# Nanobody mutations against a hemerythrin-like protein

The target is a hemerythrin-like domain-containing protein from Streptosporangiales.

Target sequence: MTDGQRLVAWGDELVKLHDGFRRDLAALRESRLEAADLRTHCLAFCDALHLHHEGEDGALFPHLGTEHPELAAALARLRAEHQVVARLMNEIRTCLAAGDGVRAELDRLATELEAHLDYEEEQLVPILNRMRTLPEGV

Starting nanobody, numbered sequentially: EVQLVESGGGQVETGGSLRLSCQASGSLSFIFLMAWFRQRPGKEREFVATISSFSGDTTYGSSVKGRFTISRDNAKSTVYLQMNSLKPEDTAVYYCYAQGPGSSSWGQGTQVTVSS

All structures and effects on binding are computed predictions, not measurements.

## Design 1: p.Thr59Ser and p.Gly102Asp

With p.Thr59Ser and p.Gly102Asp, the nanobody scores below the starting design, which remains the running best. In CDR2, Thr59 hydrogen-bonds to and packs against target Arg6, whereas serine only grazes it. In CDR3, Asp102 makes fuller contact with target His63 than glycine does, but binder Gln99 loses its hydrogen bond to the backbone of target Thr133. The lost bonds may outweigh the added packing.

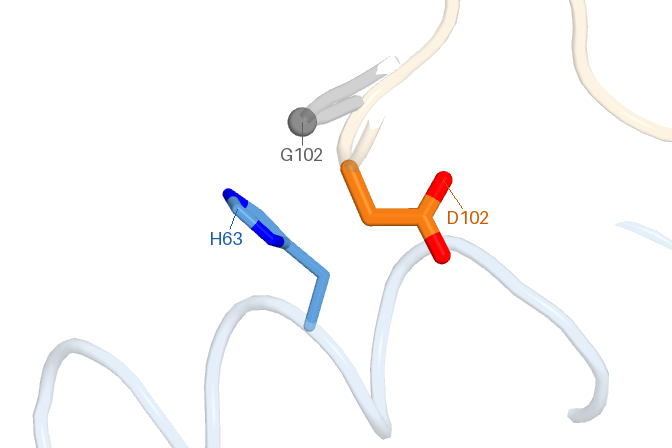
The p.Gly102Asp site beside target His63, with the old residue in gray, the new one in orange and the target in blue. The close-ups each come from a single predicted structure, whose polar contacts are dashed; the text goes by what most predictions agree on, which may be fewer bonds.

## Design 2: p.Phe54Leu and p.Pro101Met

Combining p.Phe54Leu and p.Pro101Met is expected to reduce affinity sharply, and neither is kept. In the running best, Phe54 of CDR2 lies against target Trp10, Glu13, Leu14 and Leu17, while Pro101 of CDR3 meets target Leu60 and His63. The variant cannot be placed reliably, so its contacts are unknown. Losing the flat aromatic ring, proline's rigidity or both could be responsible.

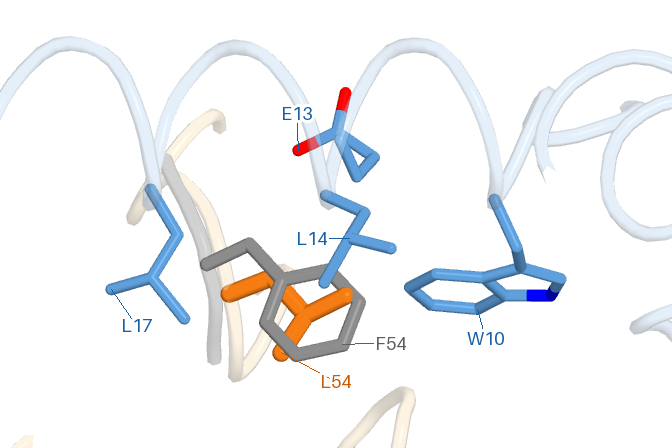
The p.Phe54Leu site among target Trp10, Glu13, Leu14 and Leu17.

## Design 3: p.Phe32Met and p.Pro101His

The modelled interaction gets much weaker with p.Phe32Met and p.Pro101His, so the starting design stays. Phe32 of CDR1 normally rests on a hydrophobic group of target residues, Trp10, Leu60 and Met131. Flexible methionine may fill that space less well, and histidine frees a backbone that proline restrains. No dependable pose emerges to test either idea.

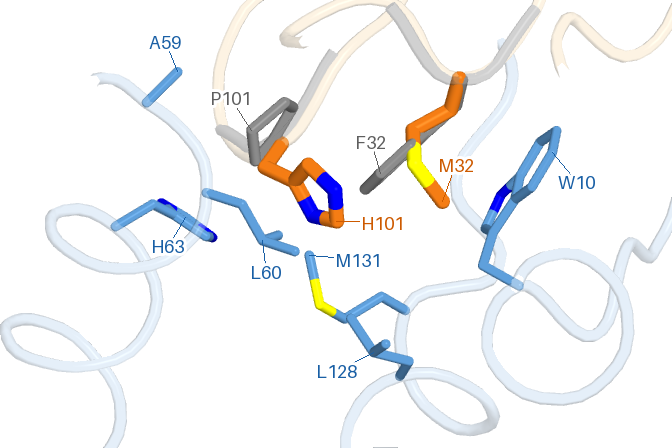
Mutations p.Pro101His and p.Phe32Met laid onto the earlier pose, near target Trp10, Leu60, His63 and Met131.

## Design 4: p.Leu28His and p.Phe30Thr

Two CDR1 mutations, p.Leu28His and p.Phe30Thr, are together expected to hurt badly and are dropped. Binder Leu28 has no consistent partner, but Phe30 covers target His52, Gly55, Glu56 and Leu60. A helical glycine leaves room for a ring to lie close, which small, polar threonine could hardly exploit. Position 30 is thus the likelier cause, although the variant's placement is uncertain.

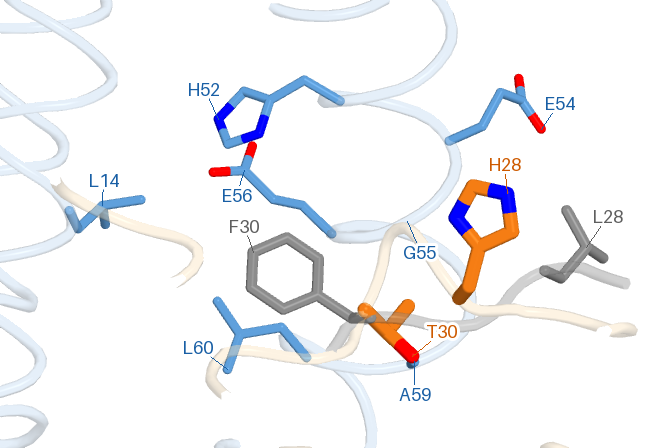
Mutations p.Phe30Thr and p.Leu28His overlaid on the earlier pose, with target His52, Gly55, Glu56 and Leu60.

## Design 5: p.Phe30Ile and p.Ser52Ile

The design carrying p.Phe30Ile and p.Ser52Ile scores far below the running best and is set aside without a trustworthy pose. Isoleucine keeps binder position 30 hydrophobic but replaces a flat ring with a branched chain. In CDR2, it removes the Ser52 hydroxyl that hydrogen-bonds to target Glu13. Either loss could matter.

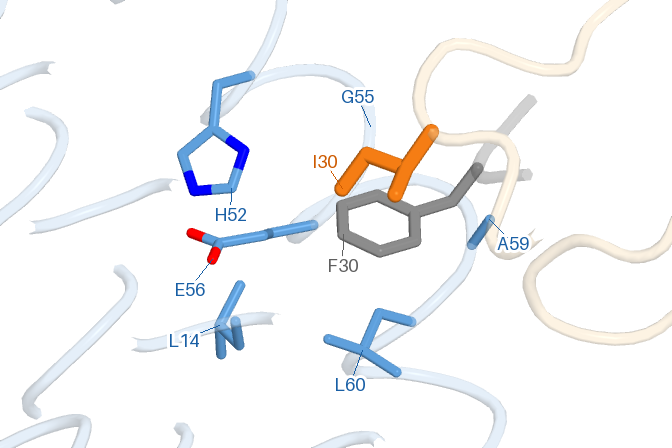
The p.Phe30Ile site on the earlier pose, facing target His52, Gly55, Glu56 and Leu60.

## Design 6: p.Phe54Ile and p.Pro101Phe

Together, p.Phe54Ile and p.Pro101Phe make the modelled interaction far weaker, and both are discarded. The new contacts cannot be read with confidence. Isoleucine may fail to span the surface from target Trp10 to Leu17 as binder Phe54 does, and phenylalanine may be too bulky for proline's place beside target Leu60 and His63.

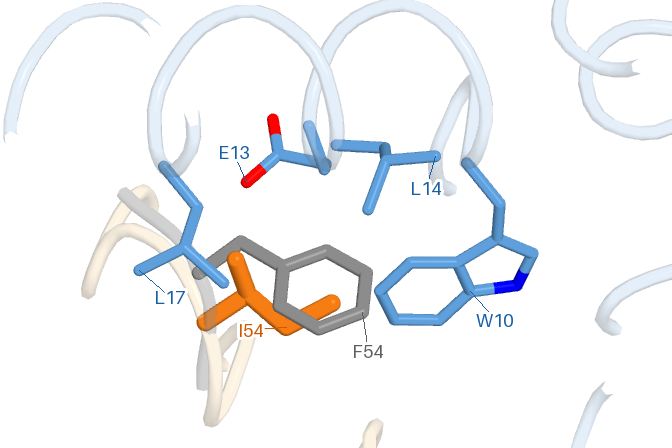
A close view of p.Phe54Ile with target Trp10, Glu13, Leu14 and Leu17.

## Design 7: p.Leu28Arg and p.Ser52Arg

Introducing p.Leu28Arg and p.Ser52Arg is expected to enhance affinity, and this design becomes the running best. Binder Arg52 replaces serine's hydrogen bond to target Glu13 with a salt bridge, and packs against that residue and target Val8. Binder Arg28 reaches target Gly58, though it comes near the like charge of target Arg79.

The pose shifts as well. Binder Ser55 gains a backbone hydrogen bond with target Glu13, while binder Phe32 leaves target Leu60 and Met131, and binder Phe54 leaves target Trp10. Charge pairing with Glu13 plausibly drives the gain, but neither arginine is tested alone.

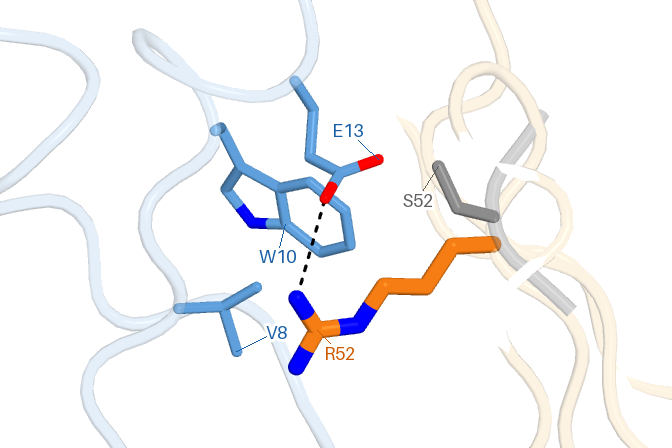
The p.Ser52Arg site with target Val8, Trp10 and Glu13.

## Design 8: p.Phe30His and p.Pro101Gln

Adding p.Phe30His and p.Pro101Gln to the new running best is expected to hurt severely, so neither carries forward. Binder Phe30 and Pro101 both lean on target Leu60, and their more polar replacements probably suit that hydrophobic side chain poorly. The variant has no well-defined position on the target to confirm this.

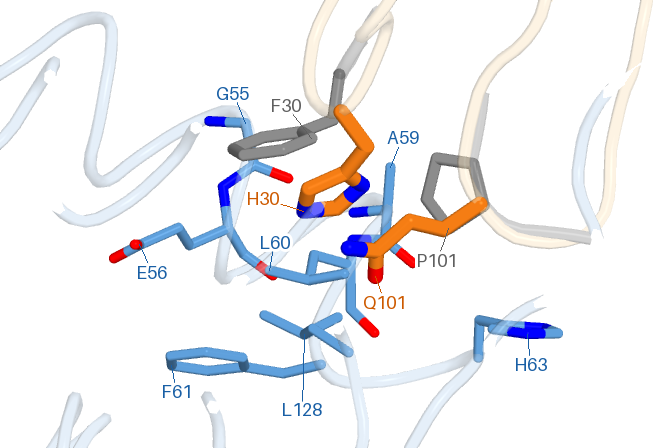
Mutations p.Phe30His and p.Pro101Gln laid onto the earlier pose, around target Gly55, Glu56, Leu60 and His63.

## Design 9: p.Leu33Arg and p.Ser55Asn

With p.Leu33Arg and p.Ser55Asn, the design scores far below the running best and is rejected. Binder Leu33 normally touches target Trp10, and binder Ser55 hydrogen-bonds to target Glu13. Arginine may bury a charge in a hydrophobic spot, and asparagine may upset the hydrogen-bond geometry. Without a reliable pose, both remain conjecture.

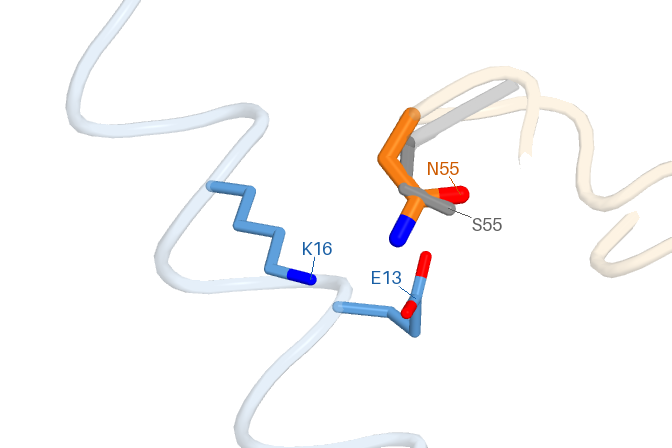
The p.Ser55Asn site superimposed on the earlier pose, beside target Glu13 and Lys16.

## Design 10: p.Tyr97Trp and p.Pro101Phe

The CDR3 pair p.Tyr97Trp and p.Pro101Phe is expected to reduce affinity greatly, leaving the running best unchanged. Binder Tyr97 sits against target Pro135, and binder Pro101 against target Leu60 and His63. Both replacements are larger, so crowding is a reasonable guess, though the predicted complex is too uncertain to show it.

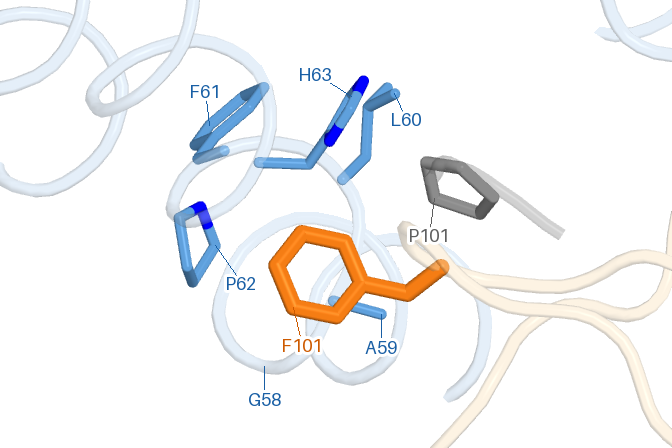
The p.Pro101Phe site on the earlier pose, alongside target Gly58 through His63.

## Design 11: p.Phe32Val and p.Gln99His

Under p.Phe32Val and p.Gln99His, the modelled interaction gets much weaker, and neither mutation stays. Binder Val32 still touches target Trp10, as His99 and Pro101 now do too. His99 retains packing with target Thr133 but lacks glutamine's hydrogen bond to its backbone, and binder Phe54 loses target Leu14. The extra contacts around Trp10 apparently cannot offset these losses and the smaller side chain at binder position 32.

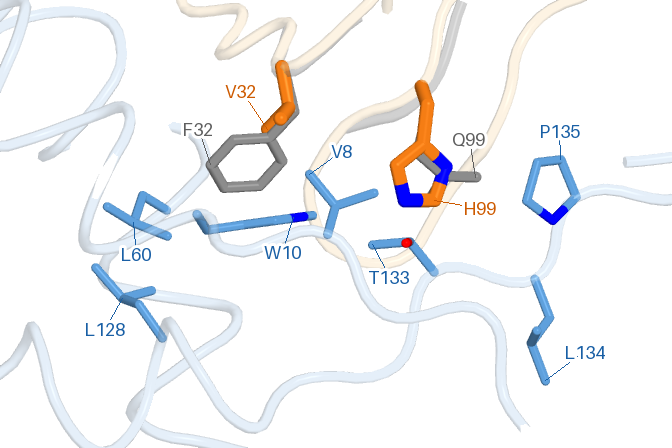
Mutations p.Gln99His and p.Phe32Val near target Trp10, Leu60, Thr133 and Pro135.

## Design 12: p.Leu33Tyr and p.Asp57Ile

The combination of p.Leu33Tyr and p.Asp57Ile scores above the running best and takes its place, retaining both arginines. In CDR1, Tyr33 keeps leucine's contact with target Trp10 and extends to target Pro135, both good partners for an aromatic ring. In CDR2, Asp57 holds a negative charge near target Glu13, whereas neutral Ile57 only brushes target Glu13 and Lys16.

Wider packing, relief of repulsion or both may explain the gain. Elsewhere, binder Phe32 regains target Met131, binder Phe30 loses target His52, and binder Arg52 stops packing against target Glu13 while keeping the salt bridge.

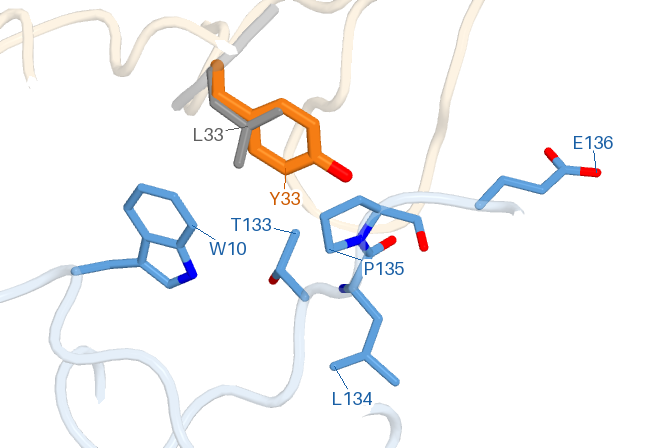
The p.Leu33Tyr site with target Trp10 and Thr133 through Glu136.

## Design 13: p.Phe30Met and p.Phe54Leu

A large reduction in affinity is expected from p.Phe30Met with p.Phe54Leu, so both phenylalanines stay. Binder Phe30 lies over target Gly55, Glu56 and Leu60, and binder Phe54 over target Glu13, Leu14 and Leu17. The replacements are hydrophobic yet yield no convincing pose, suggesting that ring shape matters at one or both sites.

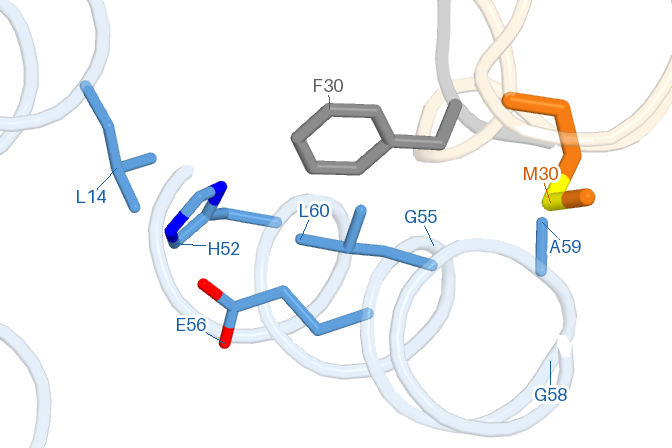
The p.Phe30Met site overlaid on the earlier pose, with target His52, Gly55, Glu56 and Leu60.

## Design 14: p.Phe32Leu and p.Gly102His

Pairing p.Phe32Leu with p.Gly102His is expected to hurt greatly, and the pair is dropped. Leucine may not bridge target Trp10 and Met131 as binder Phe32 does. Binder Gly102 hardly meets target His63, but its flexibility may help CDR3 settle. Where the new side chains would sit is unresolved.

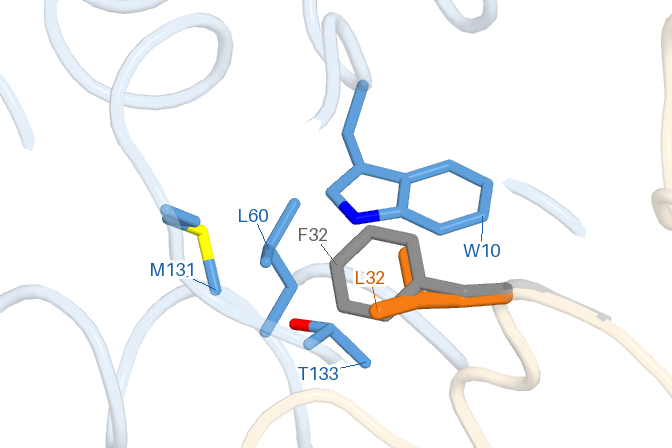
The p.Phe32Leu site on the earlier pose, among target Trp10, Leu60, Met131 and Thr133.

## Design 15: p.Ser29Thr and p.Gln99Asn

With p.Ser29Thr and p.Gln99Asn, the design scores about level with the running best, which is retained. Binder position 29 skims target Gly55 and Ala59 as either serine or threonine. The shorter binder Asn99 largely gives up glutamine's packing against target Thr133, suggesting that this contact contributes little here.

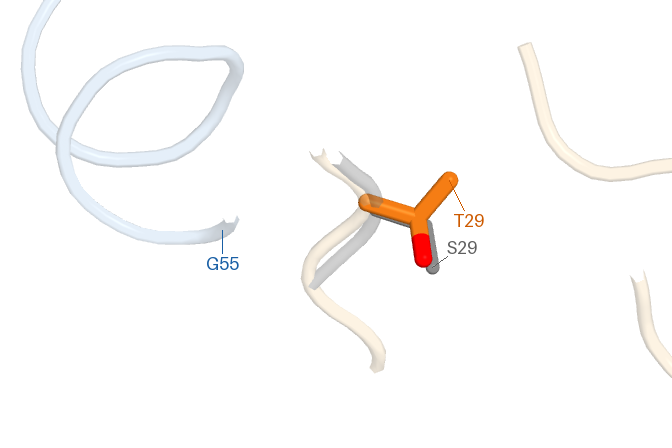
The p.Ser29Thr site next to target Gly55.

## Design 16: p.Arg28His and p.Phe30Tyr

The modelled interaction gets weaker with p.Arg28His and p.Phe30Tyr, and neither is adopted. In the running best, binder Arg28 lies along target Glu54, Asp57 and Gly58 and forms a salt bridge with Glu54; histidine keeps only the Gly58 contact. Binder Tyr30 preserves phenylalanine's contacts and adds target His52, while framework Phe37 loses target Pro135. The missing salt bridge is a plausible cause, though tyrosine may also carry a cost.

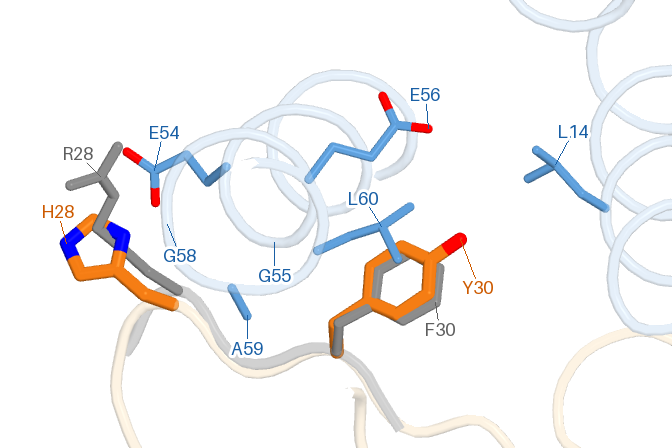
Mutations p.Phe30Tyr and p.Arg28His with target Glu54, Gly55, Glu56, Gly58 and Leu60.

## Combined mutations: p.Leu28Arg, p.Leu33Tyr, p.Ser52Arg and p.Asp57Ile

Design 12 is the best overall. It scores far above the starting nanobody, and its interface is predicted with confidence.

Final sequence: EVQLVESGGGQVETGGSLRLSCQASGSRSFIFYMAWFRQRPGKEREFVATIRSFSGITTYGSSVKGRFTISRDNAKSTVYLQMNSLKPEDTAVYYCYAQGPGSSSWGQGTQVTVSS

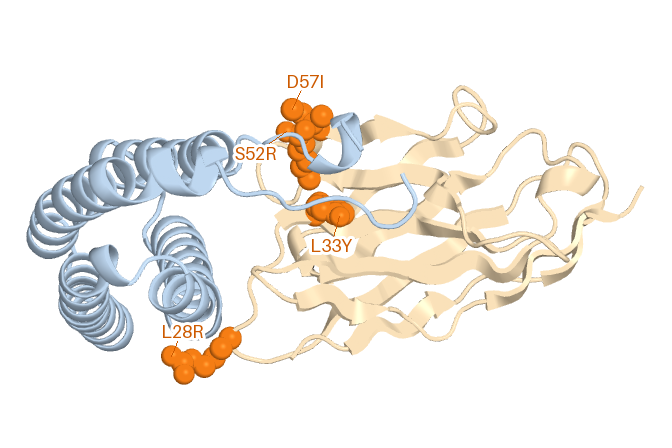
The whole final complex, with the target in pale blue, the binder in pale orange and side chains that differ from the start as orange spheres.

## What this target wants from a binder

The predictions favor aromatic side chains against the target's helices: binder Phe30 on target Gly55, Glu56 and Leu60, binder Phe32 on target Trp10 and nearby Met131, and binder Phe54 on target Glu13, Leu14 and Leu17. Compact binder Pro101 fits beside target Ala59, Leu60 and His63. Binder Tyr33 links target Trp10 to Pro135, while framework Phe37 and Trp106 meet target Pro135 and Glu136, respectively.

Around this packing, the predictions favor complementing the target's acidic residues. Binder Arg28 pairs with target Glu54, and target Glu13 is served by binder Arg52, a hydrogen-bonding Ser55 and an uncharged residue at position 57.

They disfavor non-aromatic replacements for binder Phe30, Phe32 and Phe54, histidine at position 30, and larger residues in place of Pro101, since every design with such a change scores far below the running best. Because all mutations come in pairs, these preferences are inferences from recurring patterns and modelled contacts.